Refining a minibinder against a structural protein

The target is a structural protein, or possibly one domain of it.

Target sequence: MRTIPIAAVPNQNLTATIGTNRWTITLKVAVTSMIADVLLNDQPIVLGQRIAVGTPIIPYDYLSLDGNFILLVDGEDLPDWQKFGVSQQLVYVTPDELP

Starting binder: LKFVLKKLKKIIKLLKKGKYKKARKVAQKTAKRLKKLLKKDPGSKIIIKMYLAFHFAKAPIRGIDQGEDPESVIEEVEKFYDYFYDYIYYDN

In silico complex, binder last:
């Protein structure tokens, strides 16, 4: 499990290289939620995916064979970009790390 | 790591009694304890799985307040309990 550094800003685009895989992740504010775009090696995996606390961002196993991302929240808060890097952290997980 | 089974049982009991906020609080406190253990052993896959299980439990429990079926949430937490029970007592 790896912590992916994220900034406390409403919109960000980040790249993570994990082994031979290059992930591109966009985190965006929508009206009542946060959404994510996830690309693997420049191929779209999910676009406009609503971020739910403690739920893998890629919702289908067949799309996440190379890994997944989860916004982990301390406490009971909903996704809140102002808390990124403090009480809300993005993690990368492999399929064999999932319970 | 036997405390994990105790906390999962506590969450299940609270969910069956309709005490959803208390169940979420137990999950949150347990995840914080596991996060501290994970800092000491960052590569431990079993501690990672336990840590994620309590985070996964928090989201469905919140969903009950939004109309999600409590019985499906209880079943999910019971699956975590059975998985970690087998690991603790059979895999060491």
């Amino acid at each position: 499990m790896r912590t992916i550094p994220i900034a406390a800003v409403p919109n960000q685009n980040l790249t993570a290289t994990i082994g031979t895989n290059r992930w591109t992740i966009t985190l965006k504010v929508a009206v009542t939620s946060m959404i994510a775009d996830v690309l693997l090696n420049d191929q779209p995996i999910v676009l406009g995916q609503r971020i739910a606390v403690g739920t893998p961002i890629i919702p289908y196993d067949y799309l996440s064979l190379d890994g997944n991302f989860i916004l982990l929240v301390d406490g009971e808060d909903l996704p809140d970009w102002q808390k990124f890097g403090v009480s809300q952290q993005l993690v990368y997980v492999t399929p064999d790390e999932l319970p | 790591l036997k405390f994990v089974l105790k906390k999962l049982k506590k969450i299940i009991k609270l969910l069956k009694k309709g005490k959803y906020k208390k169940a979420r609080k137990v999950a949150q406190k347990t995840a914080k304890r596991l996060k501290k253990l994970l800092k000491k052993d960052p590569g431990s896959k079993i501690i990672i799985k336990m840590y994620l299980a309590f985070h996964f439990a928090k989201a469905p429990i919140r969903g009950i307040d939004q109309g999600e079926d409590p019985e499906s949430v209880i079943e999910e937490v019971e699956k975590f309990y059975d998985y970690f029970y087998d690991y603790i007592y059979y895999d060491n």

All structures and outcomes here come from computation, not from measurement.

The first candidate makes the binder replacements H55L, F56I and R62K, all in helix 3. His55 rests on the target's Leu72, Phe56 on its Gly54, Pro56, Ile70, Leu98 and Pro99, and Arg62 hydrogen-bonds to its Glu76 backbone. The predicted call is much worse than the starting design, our initial baseline. No reliable pose emerges, so the responsible replacement cannot be identified.

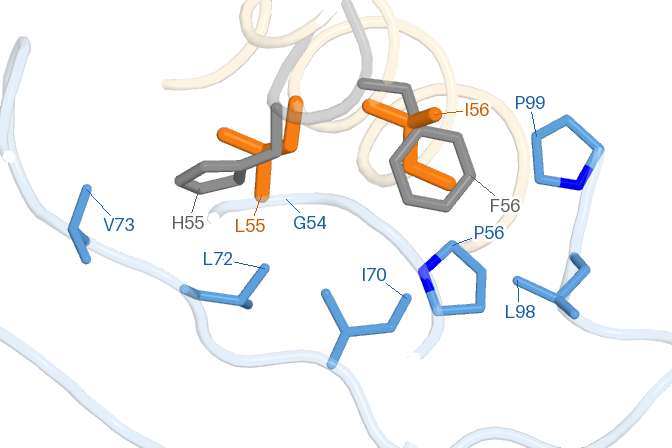
F56I and H55L near target Ile70, Leu72 and Pro99, with old side chains gray, new ones orange and target residues blue. These views use one predicted model apiece and draw its polar contacts as dashes; the discussion ignores those that don't recur across predictions.

Next come K35P, A53E and F56Y. Binder Lys35 forms a salt bridge with target Asp74, while Ala53 and Phe56 both touch target Pro99. With these replacements, predicted binding weakens sharply. The placement is again uncertain. Proline may disrupt helix 2, and glutamate would bring charge against a nonpolar ring.

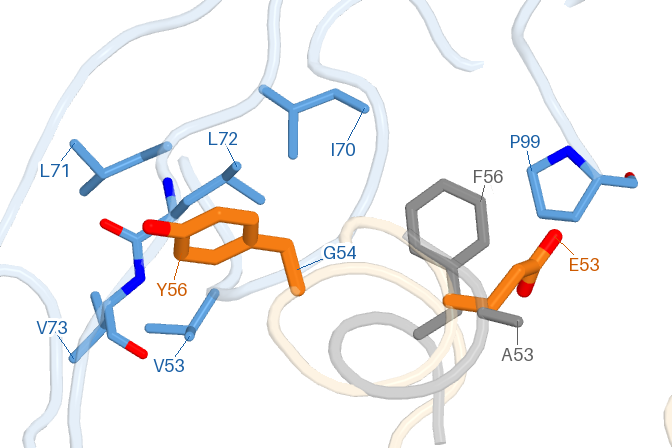
F56Y and A53E laid onto the earlier design's pose, near target Gly54, Ile70 and Pro99.

K45A and A53V alter the binder lysine paired with target Asp96 and the alanine against target Pro99. Computed affinity comes out far behind the baseline, with no dependable pose. Losing the salt bridge could be costly, as could fitting a branched side chain where alanine sat.

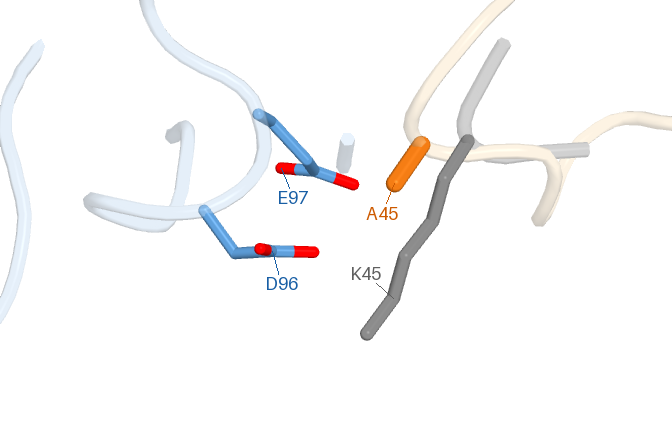
K45A beside target Asp96 and Glu97.

F56M and R62M replace the binder's ring on the Gly54-to-Pro99 contact patch of the target and its arginine bonded to the target's Glu76 backbone. Computationally, this candidate binds more favorably, and it becomes the baseline. Met56 touches only target Pro56 and Pro99, and Met62 packs against target Glu76. Binder Leu52 shifts from target Leu98 and Pro99 to Val93. Flexible methionines may let the helix settle better, though neither can be credited alone.

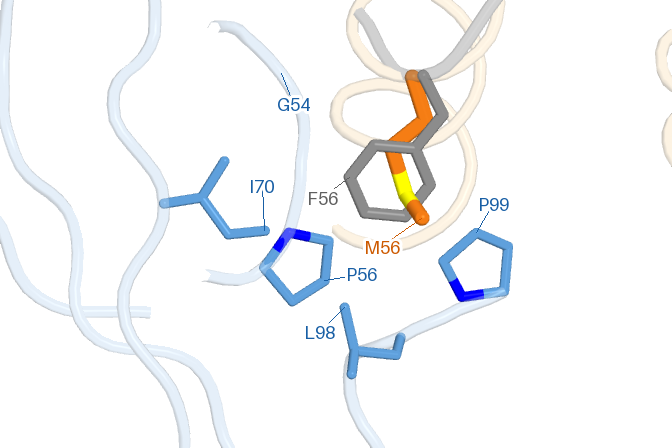
F56M among target Pro56, Ile70, Leu98 and Pro99.

M56L, A59L and M62D change both new methionines and a binder alanine that grazes target Val53 and Thr55. The modeled complex is strongly destabilized. Leu56 keeps target Pro99 but loses Pro56, Leu59 meets target Thr55, and Asp62 hardly reaches target Glu76. Thinner packing and an acid beside another acid are plausible causes.

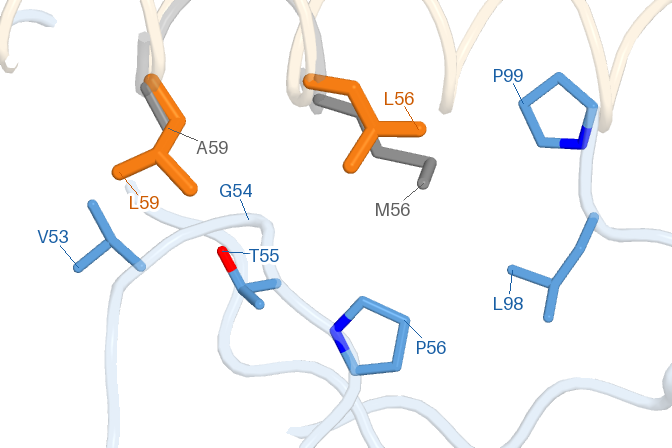
M56L and A59L near target Val53, Thr55, Pro56 and Pro99.

The next candidate carries K49V, Y51I and A59V. Binder Lys49 hydrogen-bonds to the backbone of target Asp96 and Leu98, Tyr51 covers target Met1 and Leu72, and Ala59 sits lightly by target Val53. It is a far weaker predicted hit than the baseline. Val49 still touches target Glu97 and Pro99 but cannot make lysine's hydrogen bonds, a likely cost. Ile51 has no lasting contact, while Val59 packs on target Val53.

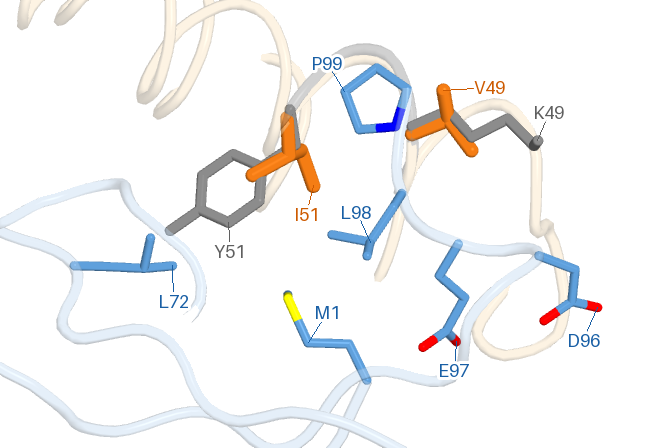
K49V and Y51I near target Met1, Leu72, Asp96 and Leu98.

P60K, Q66E and D91Y replace binder residues with no consistent target contact. The predicted call is better, and all three enter the baseline. The new side chains also stay off the target, but binder Lys45 gains a salt bridge with target Glu97, and Leu52 regains target Leu98 and Pro99. The effect seems indirect: removing a proline may steady helix 3.

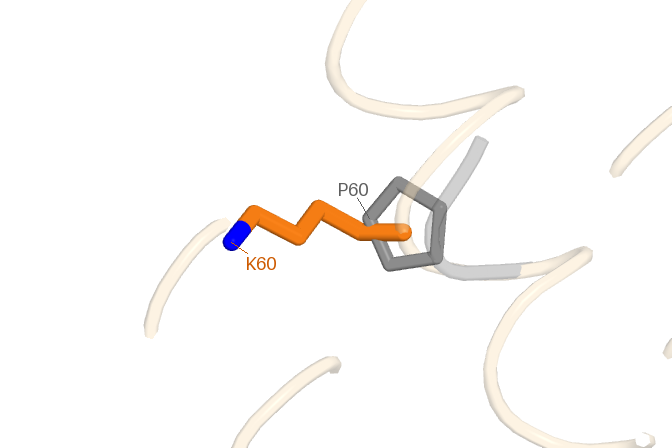
P60K, with no target residue close enough to draw.

Now consider R24A, Q28L and L52A. Binder Arg24 pairs with target Glu76, Gln28 hydrogen-bonds to the target's Gly75 backbone, and Leu52 lies against target Leu72, Val93, Leu98 and Pro99. With this set, modeled binding weakens greatly and no trustworthy pose remains. Stripping polar anchors while shrinking a central hydrophobic residue probably removes too much support.

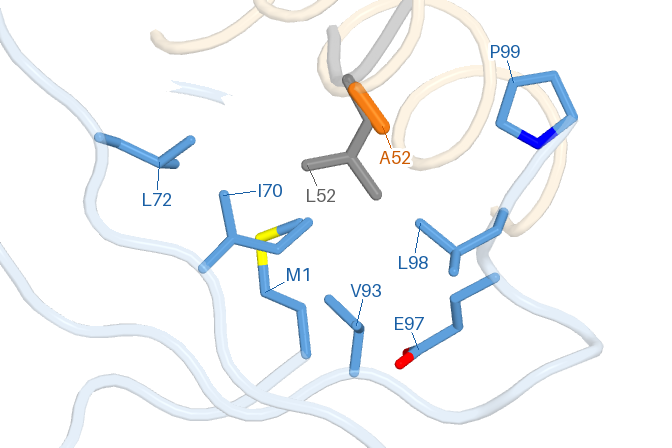
L52A among target Leu72, Val93, Leu98 and Pro99.

Q28D, K60A and F80Y change the binder glutamine on target Asp74 and Gly75, a lysine without steady contact, and a phenylalanine on target Pro99. Predicted affinity comes out ahead, making this the baseline. Asp28 retains the Gly75 hydrogen bond, Tyr80 stays on Pro99, and Ala60 remains clear of the target. Binder Lys45 adds packing on target Asp96, while Lys49 leaves Pro99. These modest shifts do not clearly explain the gain.

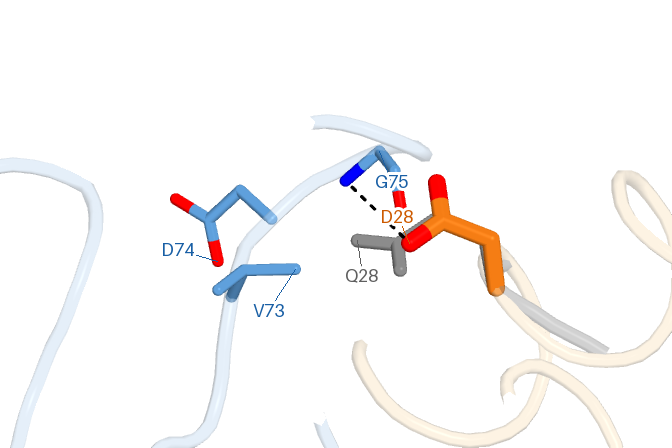
Q28D beside target Val73, Asp74 and Gly75.

G63A, E68L and E76R involve binder positions that have no regular contact with the target; this Glu76 is the binder's own, in helix 4. Computationally, the candidate binds comparably to the baseline, which stays. The new residues do not engage the target either, probably explaining the tolerance.

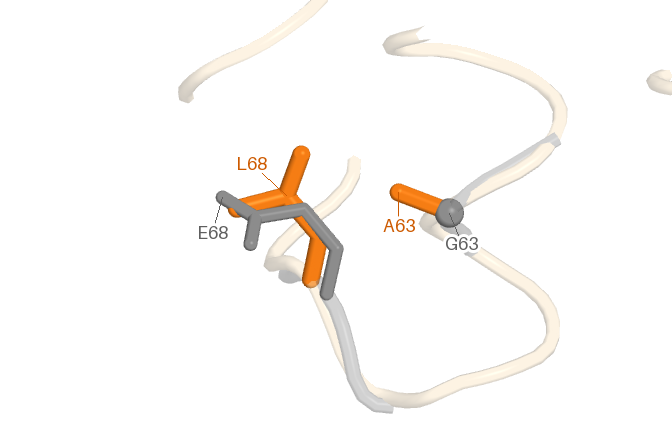
G63A and E68L, with no target residue near enough to show.

Next are L38Q, I48T and K49L. Binder Leu38 brushes target Met1, Ile48 packs on target Met1 and Glu97, and Lys49 bonds to the backbone of target Asp96 and Leu98. In the model, the complex is heavily destabilized. Gln38 still only brushes Met1, and Thr48 loses Glu97. Leu49 packs along target Glu97, Leu98 and Pro99 without hydrogen bonding, while binder Leu52 and Met56 leave Pro99. Extra nonpolar contact at 49 apparently cannot offset these losses.

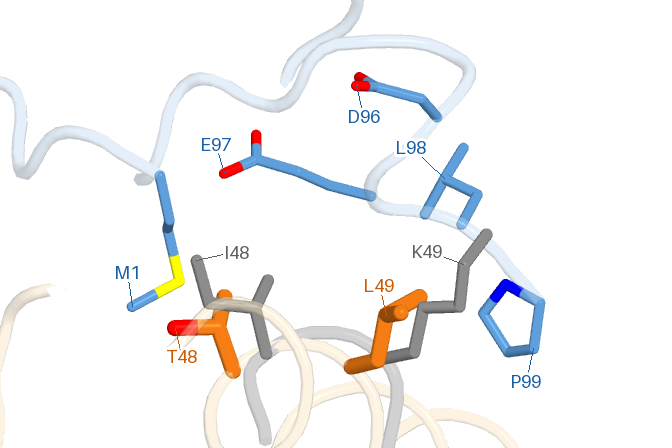
K49L and I48T near target Met1, Asp96, Glu97 and Leu98.

L38M and M56W replace the binder leucine at the edge of target Met1 and the methionine on target Pro56 and Pro99. This is a weaker predicted hit than the baseline. Met38 now packs on Met1, but Trp56 loses both prolines and only skims target Gly54 and Thr55. Binder Met62 also loses target Val53. Tryptophan may be too bulky to sit where methionine does.

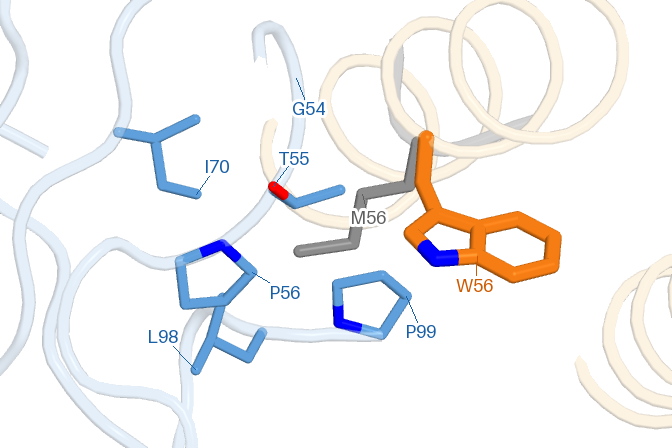
M56W near target Gly54, Thr55, Pro56 and Pro99.

In L15I, K39E and Y51L, only binder Tyr51 starts with steady contacts, on target Met1 and Leu72. The predicted call is no real difference, so the baseline stands. Ile15 and Glu39 stay off the target, and Leu51 just grazes Met1. Tyrosine's packing thus looks dispensable, which suggests that its loss was not the main problem in the candidate containing Y51I.

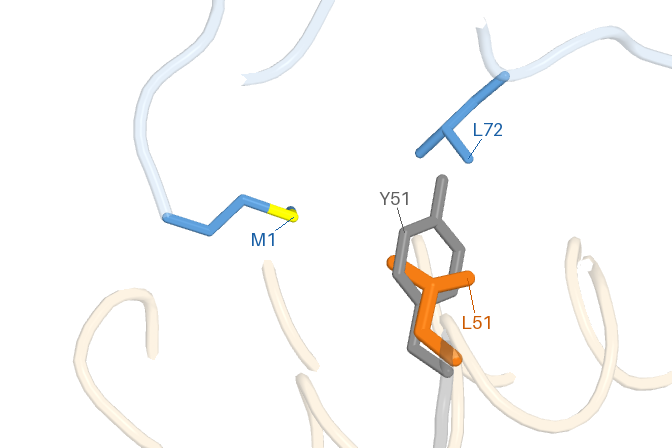
Y51L beside target Met1 and Leu72.

E68L and E76R return without G63A, again replacing binder glutamates that lack steady target contact. With this pair, predicted binding holds steady and the baseline is kept. Neither new residue engages the target. Comparison with the earlier trio suggests that G63A itself does little.

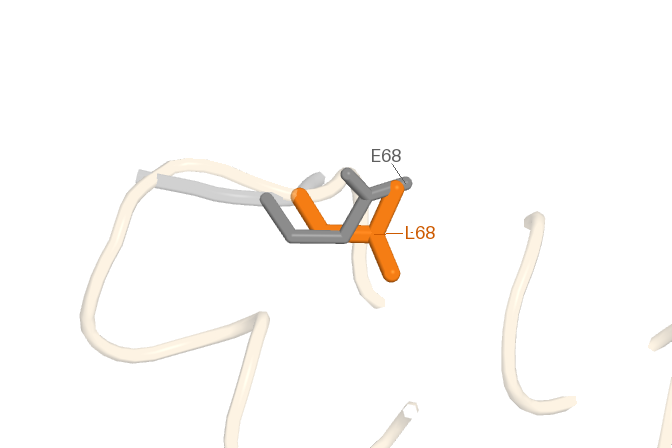
E68L, with no target residue within drawing range.

K49M, H55W and K58R alter binder Lys49, bonded to the target's Asp96 and Leu98 backbone, His55 on target Leu72, and Lys58, bonded to the target's Val73 and Gly75 backbone. Computed affinity falls far behind the baseline. Arg58 preserves its hydrogen bonds, but Met49 offers only packing. Trp55 spreads over target Val53, Gly54, Ile70 and Leu72, while binder Leu52 loses Leu72 and Asp28 loses its bond to Gly75. The larger ring may displace its neighbors, compounding the loss at 49.

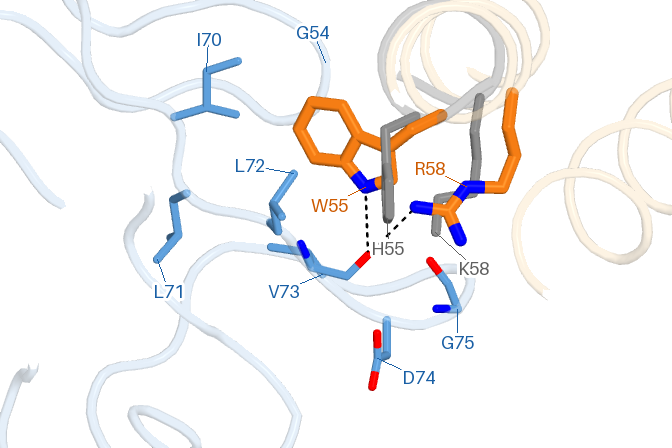
H55W and K58R near target Ile70, Leu72, Val73 and Gly75.

H55S, M56E and F84I replace binder His55 on target Leu72, Met56 on target Pro56 and Pro99, and Phe84, which has no stable contact. Computationally, this candidate binds far less favorably than the baseline. Ser55 and Glu56 only graze the target, and Ile84 stays clear. Binder Lys35 regains its salt bridge with target Asp74 and Tyr83 reaches Pro99, but Leu52 loses target Val93. Polar replacements probably suit this largely nonpolar patch poorly.

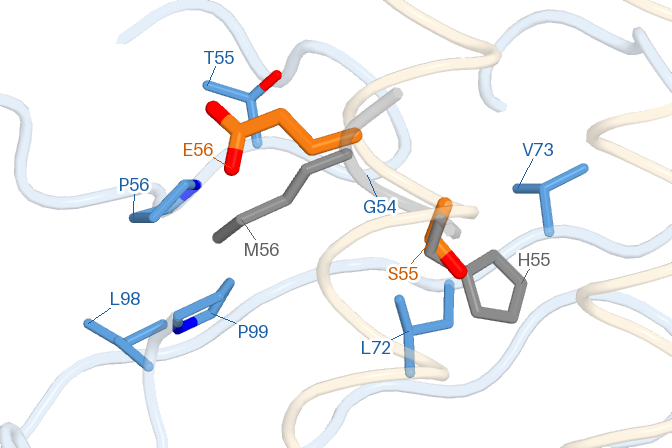
M56E and H55S near target Pro56, Leu72 and Pro99.

The best design is therefore the baseline reached with Q28D, K60A and F80Y. Relative to the start it carries Q28D, F56M, P60A, R62M, Q66E, F80Y and D91Y, and it is predicted to bind far better, with a confidently modeled interface.

Final binder: LKFVLKKLKKIIKLLKKGKYKKARKVADKTAKRLKKLLKKDPGSKIIIKMYLAFHMAKAAIMGIDEGEDPESVIEEVEKYYDYFYDYIYYYN

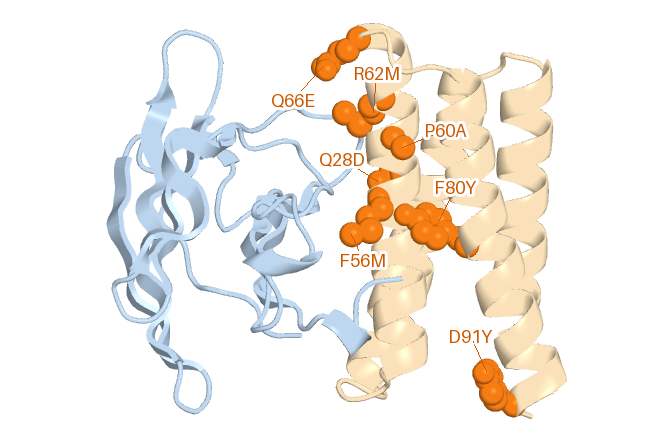
The final complex, with the target pale blue, the binder pale orange and side chains that differ from the start as orange spheres.

The predictions favor a binder that lays helix 3 across the target's nonpolar surface and anchors it with polar contacts on either side. In the middle, they favor binder Ile48 on target Met1, Leu52 on target Leu72, Val93 and Pro99, and His55 on target Leu72. Around target Pro99 they favor a small residue at binder position 53, flexible methionine at 56 and an aromatic ring at 80. Met62 adds packing on target Val53 and Glu76.

On one side, the favored anchors are binder Lys45, paired with target Asp96, and Lys49, bonded to the backbone of target Asp96 and Leu98. On the other, binder Arg24 pairs with target Glu76, Lys58 bonds to the backbone of target Val73 and Gly75, and Asp28 also bonds to Gly75.

The predictions argue against nonpolar residues at binder position 49, tryptophan or an acid at 56, marked size changes at 55, and proline within the contacting helices. Positions 51, 63, 68 and 76 appear more tolerant. Because replacements were tested in groups, these preferences for individual positions remain inferences.